A phenylalanine sits exposed on one of the target's helices, a patch of aromatic surface with lysines close beside it. The target is a DUF5615 domain-containing protein from an unclassified Bacteroidota, possibly just one domain of it, and the site runs from that helix across the neighbouring β-strands. The binder is a 92-residue minibinder.

Target sequence: MKFLIDVCLGVLIEKKLSESFNYDFKNIRDIDSQMEDTNILKIAYNEKRIIITSDKDFGELIFKNKMKHHGILLLKFDDLPFNNRVDAIINILKNYNKYLDNNFCVYHNNKLRIKKL

Starting binder: QNHEDIPPYTVEEIVAIFEGYQKYYEDLLAKYGHSSPKIERSIEKRLREARELIEIIQDPNISEEERKQDIDEIQYHFFMIDEDLDDLEALN

Structure prediction before any mutation:
């Protein structure tokens, strides 16, 4: 599976994910940490990557602007301690990875909601 | 299991869910008053946008692809409204 990790998740989460999985992770921080969301979507679409982000603006781009994608995982968990955020992402990528491809997924209040597109 | 699959809803289901969110929001305002102008503006904006799209999806002349895309956008607004309602209720 191929992922594109948005800067908003932070370097420690980026490190934890690469340590926990053999997935193909690309970090926006390594390309341009100030990249606009529309360009992030274009890279992810062209490289067939699922975006992992906490930025709700990707929902607007997908549904209002009709931009193409291969899947979005939106994490709304800023209210959680860091370790709980890491555990949530690891659990999703381990146990729910087959639901992420081409879908819009939102994690909030300890629940993953999957909008199949 | 801690997941919920959100299928494409029918137009009738969309209307019923929209009316449910609108009533729940009105009940919170009646019970607690105006506790967060920021969250309330977000809910109200999304309710307006969803209502406009609900009128569009009831038009028999739009294509099924356009109807599906508009239903998907309405369901996205429902996700965001549901989370905003949880946050608003938690303040009280």
């Amino acid at each position: 599976m191929k992922f594109l990790i948005d800067v908003c998740l932070g370097v420690l989460i980026e490190k934890k994910l690469s340590e926990s999985f053999n997935y193909d992770f690309k970090n926006i921080r390594d390309i341009d940490s100030q990249m606009e969301d529309t360009n992030i979507l274009k890279i992810a679409y062209n490289e067939k990557r699922i975006i992992i982000t906490s930025d709700k603006d990707f929902g607007e781009l997908i549904f209002k602007n009709k931009m193409k994608h291969h899947g979005i995982l939106l994490l709304k968990f800023d209210d959680l301690p860091f370790n709980n955020r890491v555990d949530a992402i690891i659990n999703i990528l381990k146990n729910y990875n087959k639901y992420l491809d081409n879908n819009f997924c939102v994690y909030h209040n300890n629940k993953l909601r999957i909008k199949k597109l | 299991q801690n997941h919920e699959d959100i299928p494409p809803y029918t137009v009738e289901e969309i209307v019923a869910i929209f009316e449910g969110y609108q009533k729940y929001y009105e009940d919170l305002l009646a019970k607690y008053g105006h506790s967060s102008p920021k969250i309330e503006r977000s809910i109200e904006k999304r309710l307006r946008e969803a209502r406009e799209l609900i009128e569009i999806i009831q038009d028999p002349n739009i294509s099924e692809e356009e109807r599906k895309q508009d239903i998907d956008e309405i369901q996205y607004h429902f996700f965001m409204i549901d989370e905003d309602l949880d946050d608003l209720e938690a303040l009280n």

Every complex described here is a prediction, and each mutation's effect on binding is computed from it, not measured.

At the start, the binder's N-terminal strand pairs with the target backbone at L112 and I114. Binder helix 3 lies across that phenylalanine, F63, and the target strands carrying F104, V106 and K115, while helix 2 approaches target E60 and K64. Each design adds one mutation to the incumbent, the best design so far.

## Design 1: L28→I

L28→I, in binder helix 1, is predicted to be neutral. Neither leucine nor isoleucine keeps up a contact with the target, and exchanging these similar hydrophobes probably disturbs the fold little. The starting design remains the incumbent.

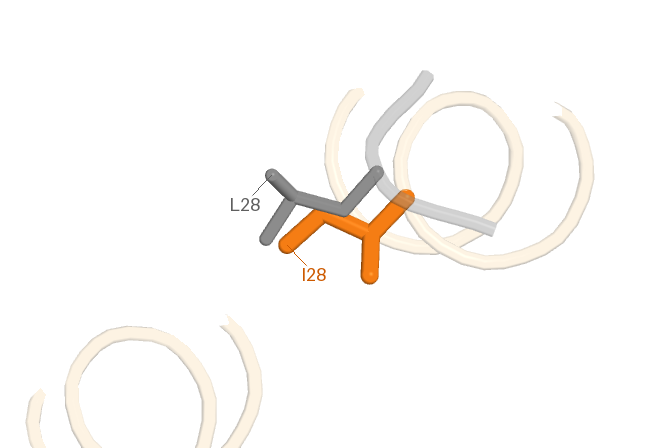
L28→I, with the old side chain gray and the new one orange; target residues, blue in the close-ups, are too distant to appear here. Only one of the repeated predictions is pictured each time, with dashes for its possible hydrogen bonds; the text counts only contacts that most of the models share.

## Design 2: F79→S

In helix 3, F79→S is predicted to be strongly deleterious. The phenylalanine rests against target F104, V106 and K115, and with serine the binder can no longer be placed reliably. A small hydroxyl group presumably cannot cover this largely nonpolar patch. F79 stays.

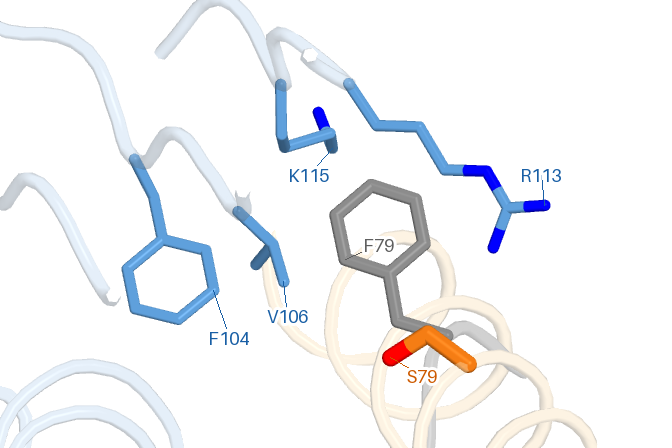
F79→S, overlaid on the earlier design's pose, with target F104, V106, R113 and K115.

## Design 3: E73→M

The prediction for E73→M, also in helix 3, is neutral. Glutamate lies against target F63 and K64 and forms a salt bridge with K66. Methionine keeps the packing and gives up the bridge, which suggests that the long side chain matters more than its charge. Elsewhere, binder D5 loses its bridge to target K116, while helix 2 sheds some close approaches between like charges. The mutation is not kept.

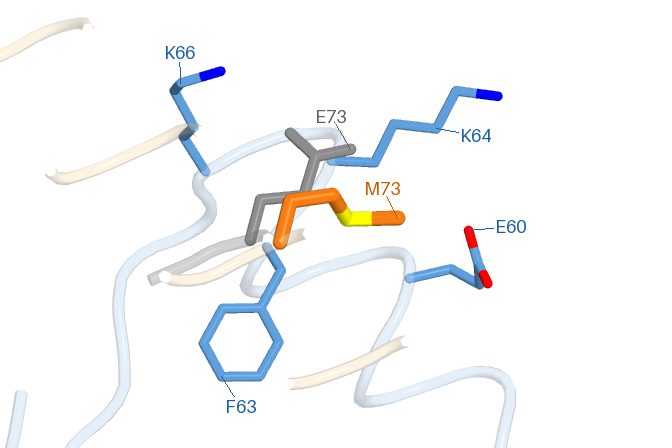
E73→M beside target E60, F63, K64 and K66.

## Design 4: H77→E

H77→E in helix 3 comes out neutral in the prediction. Histidine only grazes target K64, whereas glutamate makes a salt bridge with it. However, binder R46 now sits near that same lysine, and repulsion between the two may offset the gain. The incumbent stands.

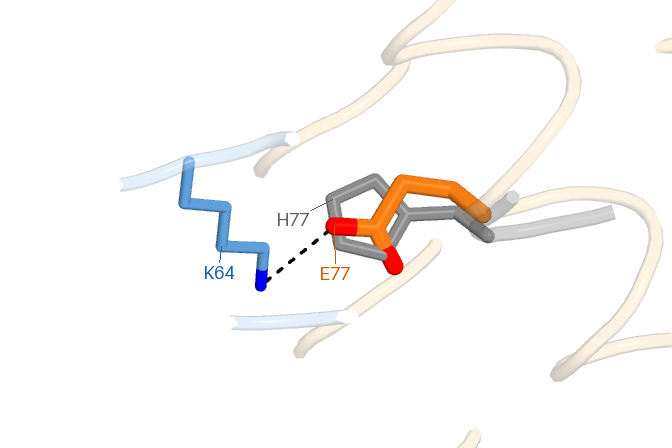
H77→E next to target K64.

## Design 5: Q69→F

Q69→F, early in helix 3, is predicted to be neutral. Both side chains lean on target K66, so the ring finds no new partner. Binder Q1 gains a backbone hydrogen bond to target Y96, and binder E73 loses its bridge to K66, changes that may roughly cancel. Glutamine is retained.

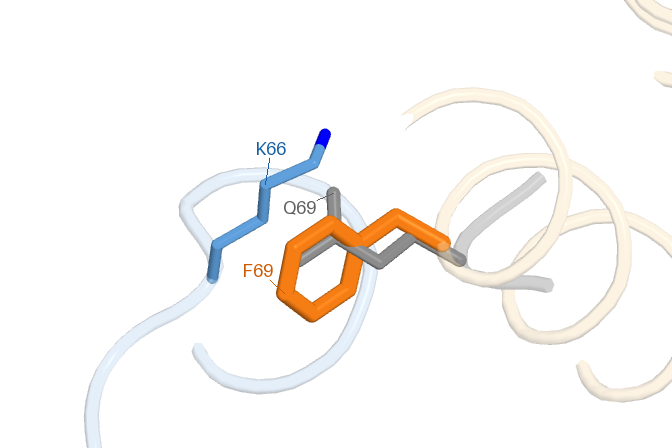
Q69→F alongside target K66.

## Design 6: D72→V

For D72→V in helix 3, the predicted effect is strongly deleterious. Aspartate fits against target F63 and K115 and pairs with the lysine's charge. Valine is similar in size but cannot make that salt bridge, and the complex has no dependable arrangement. The lost charge is a plausible cause, though valine's poor helix propensity could contribute. D72 stays.

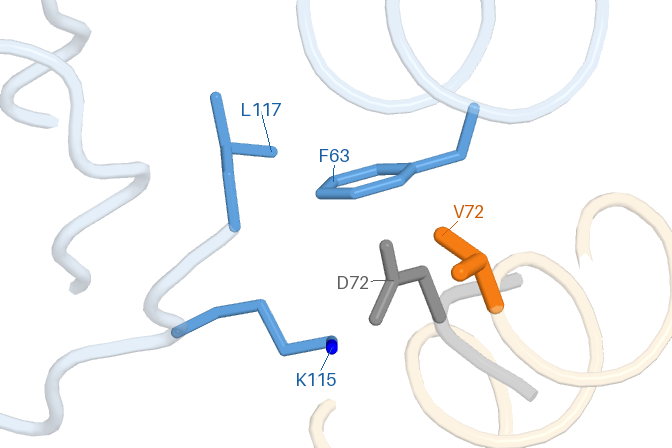
D72→V with target F63, K115 and L117.

## Design 7: E83→W

E83→W, farther along helix 3, is predicted to be strongly beneficial. Glutamate touches target K76 and H108, forming a salt bridge with the former. Tryptophan gives up that bridge and spreads over target K56, L74, L75, K76 and V106. The indole appears to reach a hydrophobic recess that glutamate leaves unused, with the aliphatic stems of the lysines at its rim.

Nearby, binder M80 now meets target L74, and binder D82 hydrogen-bonds to target H108. Some polar contacts near the binder's N-terminus lapse, including the bridge from D5 to target K116. This design becomes the incumbent.

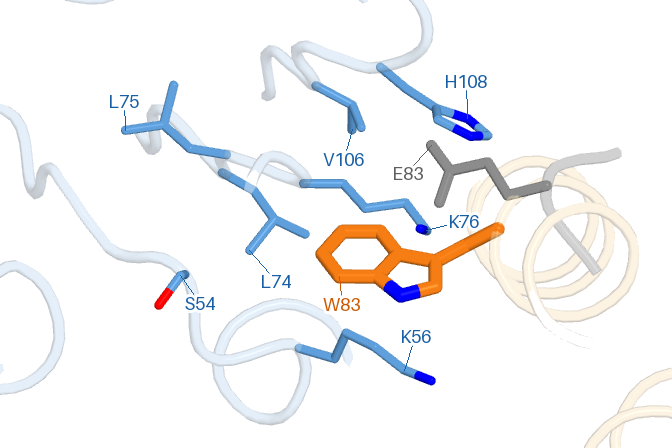
E83→W among target S54, K56, L74, L75, K76, V106 and H108.

## Design 8: W83→V

At the same position, W83→V is predicted to be strongly deleterious. Valine touches target K76, H108 and R113 but no longer reaches K56, L74, L75 or V106. The binder shifts, and its N2 loses backbone pairing with target L112. Hydrophobicity alone seems insufficient, and the recess probably needs the reach and breadth of a large ring. W83 is carried forward.

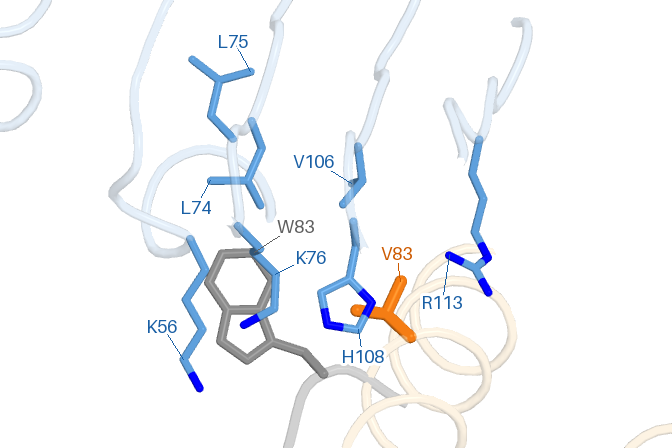
W83→V with target K56, L74, L75, K76, V106, H108 and R113.

## Design 9: F79→H

A deleterious effect is predicted for F79→H in helix 3. In the incumbent, phenylalanine covers target F104, V106, R113 and K115, of which histidine keeps only V106 and R113. Binder Q75 also comes away from target K115. Taken with the serine result, this suggests that a smaller, polar ring does only part of the job of a nonpolar one. The incumbent keeps F79.

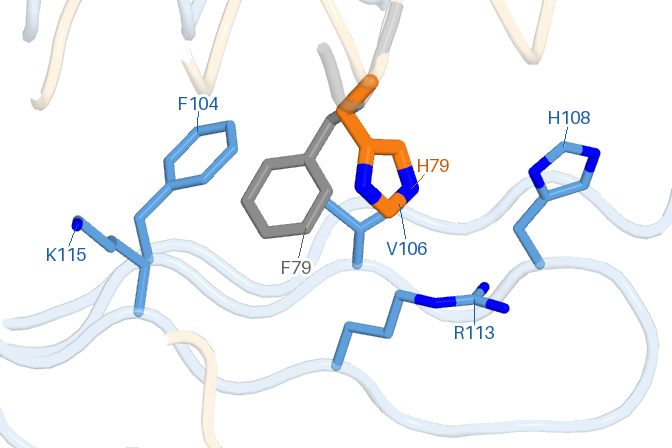
F79→H against target F104, V106, H108, R113 and K115.

## Design 10: E73→S

E73→S in helix 3 is predicted to be deleterious. By now the glutamate packs against target F63 and K64 without a bridge to K66, and serine merely brushes F63 and K66. Since methionine is tolerated in the starting design, the likely cost is lost reach. The mutation is dropped.

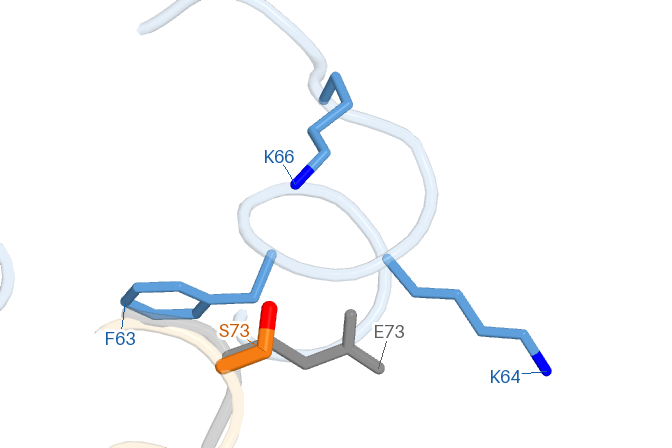
E73→S near target F63, K64 and K66.

## Design 11: I17→R

In helix 1, I17→R is predicted to be beneficial. Neither residue has a persistent contact with the target, and the only interface change is that binder Q1 stops packing against target Y96. The contacts do not explain the gain. R17 joins W83 in the new incumbent.

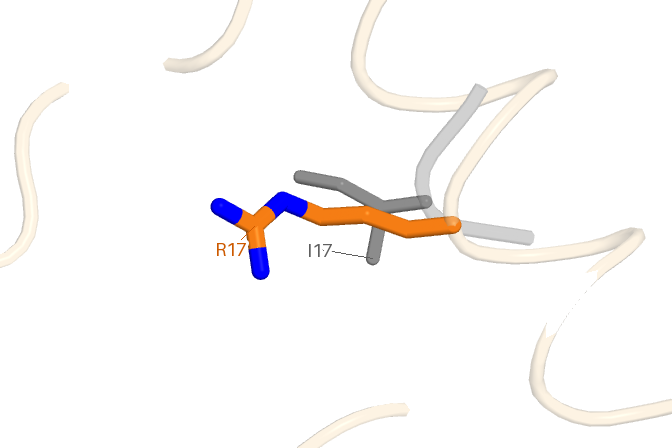
I17→R, with no target residue near enough to show.

## Design 12: P7→Q

P7→Q, in the loop after the binder's strand, has a deleterious predicted effect. Proline only skims target K115, and glutamine makes no lasting contact. Binder Q75 and F79 both lose their packing against K115, so the rigid proline may help organise this corner of the interface indirectly. P7 is retained.

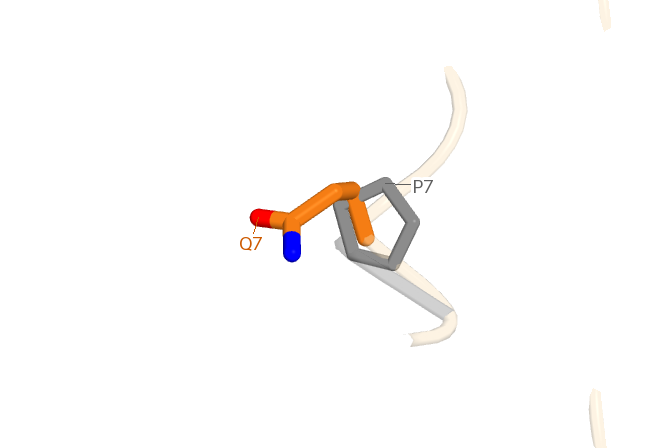
P7→Q, with no target residue within drawing distance.

## Design 13: E73→D

Shortening the helix 3 glutamate with E73→D is predicted to be deleterious. Aspartate forms a salt bridge with target K66 but abandons the packing against F63 and K64. Binder D72 also slips off target F63, and binder M80 off target L74. All the variants at position 73 fit one reading: a side chain long enough to pack is worth more than a negative charge. The incumbent is unchanged.

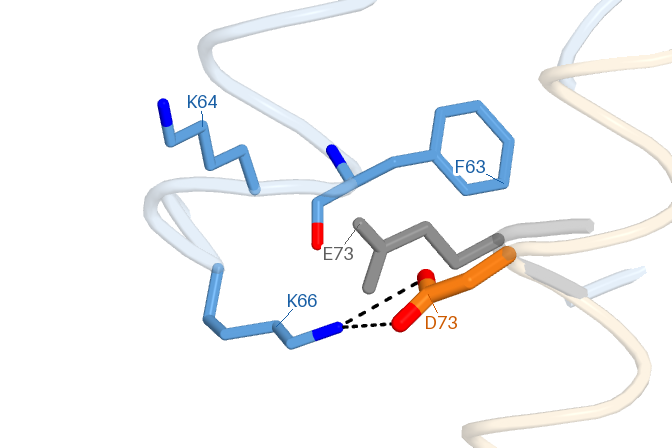
E73→D beside target F63, K64 and K66.

## Design 14: D5→V

D5→V, in the binder's strand, is predicted to be beneficial. The incumbent's aspartate makes only glancing contact with target I114, whereas valine settles against Y99, I114 and K116. Binder H3 also gains packing with target Y99, although binder I6 loses it with K115. Valine's β-branched side chain favors strand geometry, so it may both steady the pairing and cover nonpolar surface. This design takes over as the incumbent.

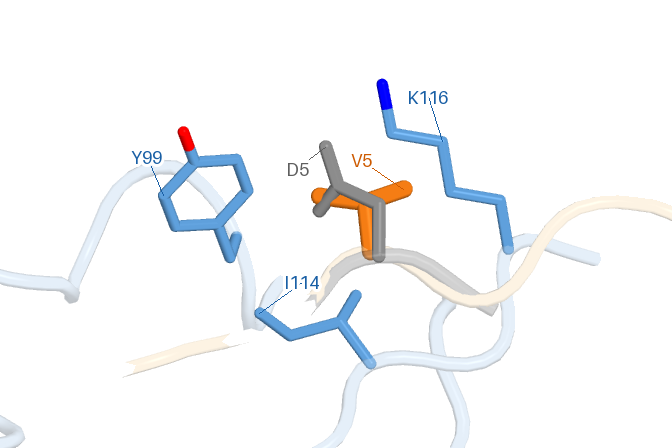
D5→V with target Y99, I114 and K116.

## Design 15: E49→Q

On helix 2, E49→Q is predicted to be neutral. Glutamate bridges to target K64 but also sits near the negative charge of target E60, and glutamine scarcely engages either. Removing an attraction and a repulsion together may leave the balance where it was. E49 stays.

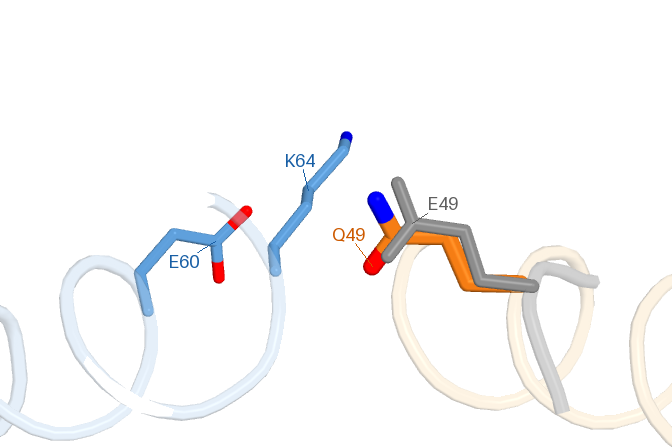
E49→Q near target E60 and K64.

## Design 16: E49→D

The prediction for E49→D is neutral too. Aspartate keeps the charge but hardly reaches target K64, losing both the salt bridge and the close approach to E60. This supports the idea that the position contributes little on balance. The incumbent holds.

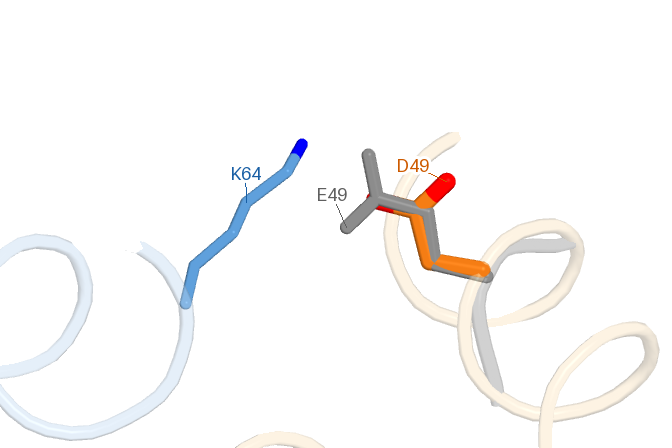
E49→D next to target K64.

## Design 17: D72→Y

D72→Y in helix 3 is predicted to be strongly deleterious. Tyrosine preserves the packing against target F63 and K115 and extends to L117, but the salt bridge to K115 is gone, and binder E73 comes off target K64. Both valine and tyrosine fare badly despite their different sizes, which points to the charge pair as the important feature. The mutation is discarded.

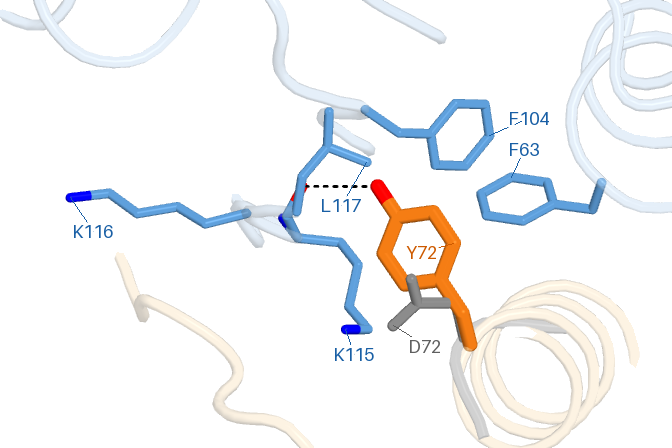
D72→Y among target F63, F104, K115, K116 and L117.

## The resulting binder

The best design is design 14, which carries D5→V, I17→R and E83→W. It is predicted to bind far better than the starting design, and its interface is modelled with confidence.

Final binder: QNHEVIPPYTVEEIVARFEGYQKYYEDLLAKYGHSSPKIERSIEKRLREARELIEIIQDPNISEEERKQDIDEIQYHFFMIDWDLDDLEALN

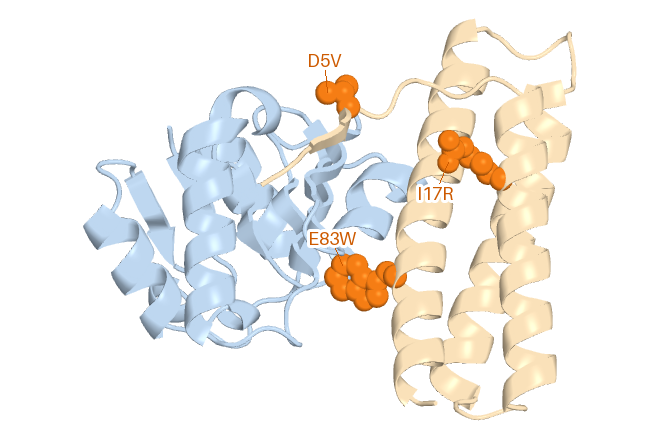
The whole final complex, with the target pale blue, the binder pale orange and the side chains that differ from the start as orange spheres.

## What this target wants

The predictions favor a helix that presents large aromatic side chains to the target's strands: phenylalanine at binder position 79 over target F104 and V106, and tryptophan at 83 reaching target L74, L75 and V106. On the same helix they favor aspartate at 72, paired with target K115, and a long side chain at 73 against target F63 and K64. Binder Y76 also lies against target F63 and F104, though no mutation tests it.

At the binder's N-terminus, they favor a strand paired with target L112 and I114, with valine at 5 facing target Y99 and proline kept at 7. Arginine at binder position 17 is favored for reasons the interface does not reveal.

The changes to avoid are shrinking binder residues 73, 79 or 83 and trading the charge at 72 for hydrophobic bulk. Adding or removing salt bridges to target K64 and K66 brings no predicted gain, and such a bridge does not make up for lost packing.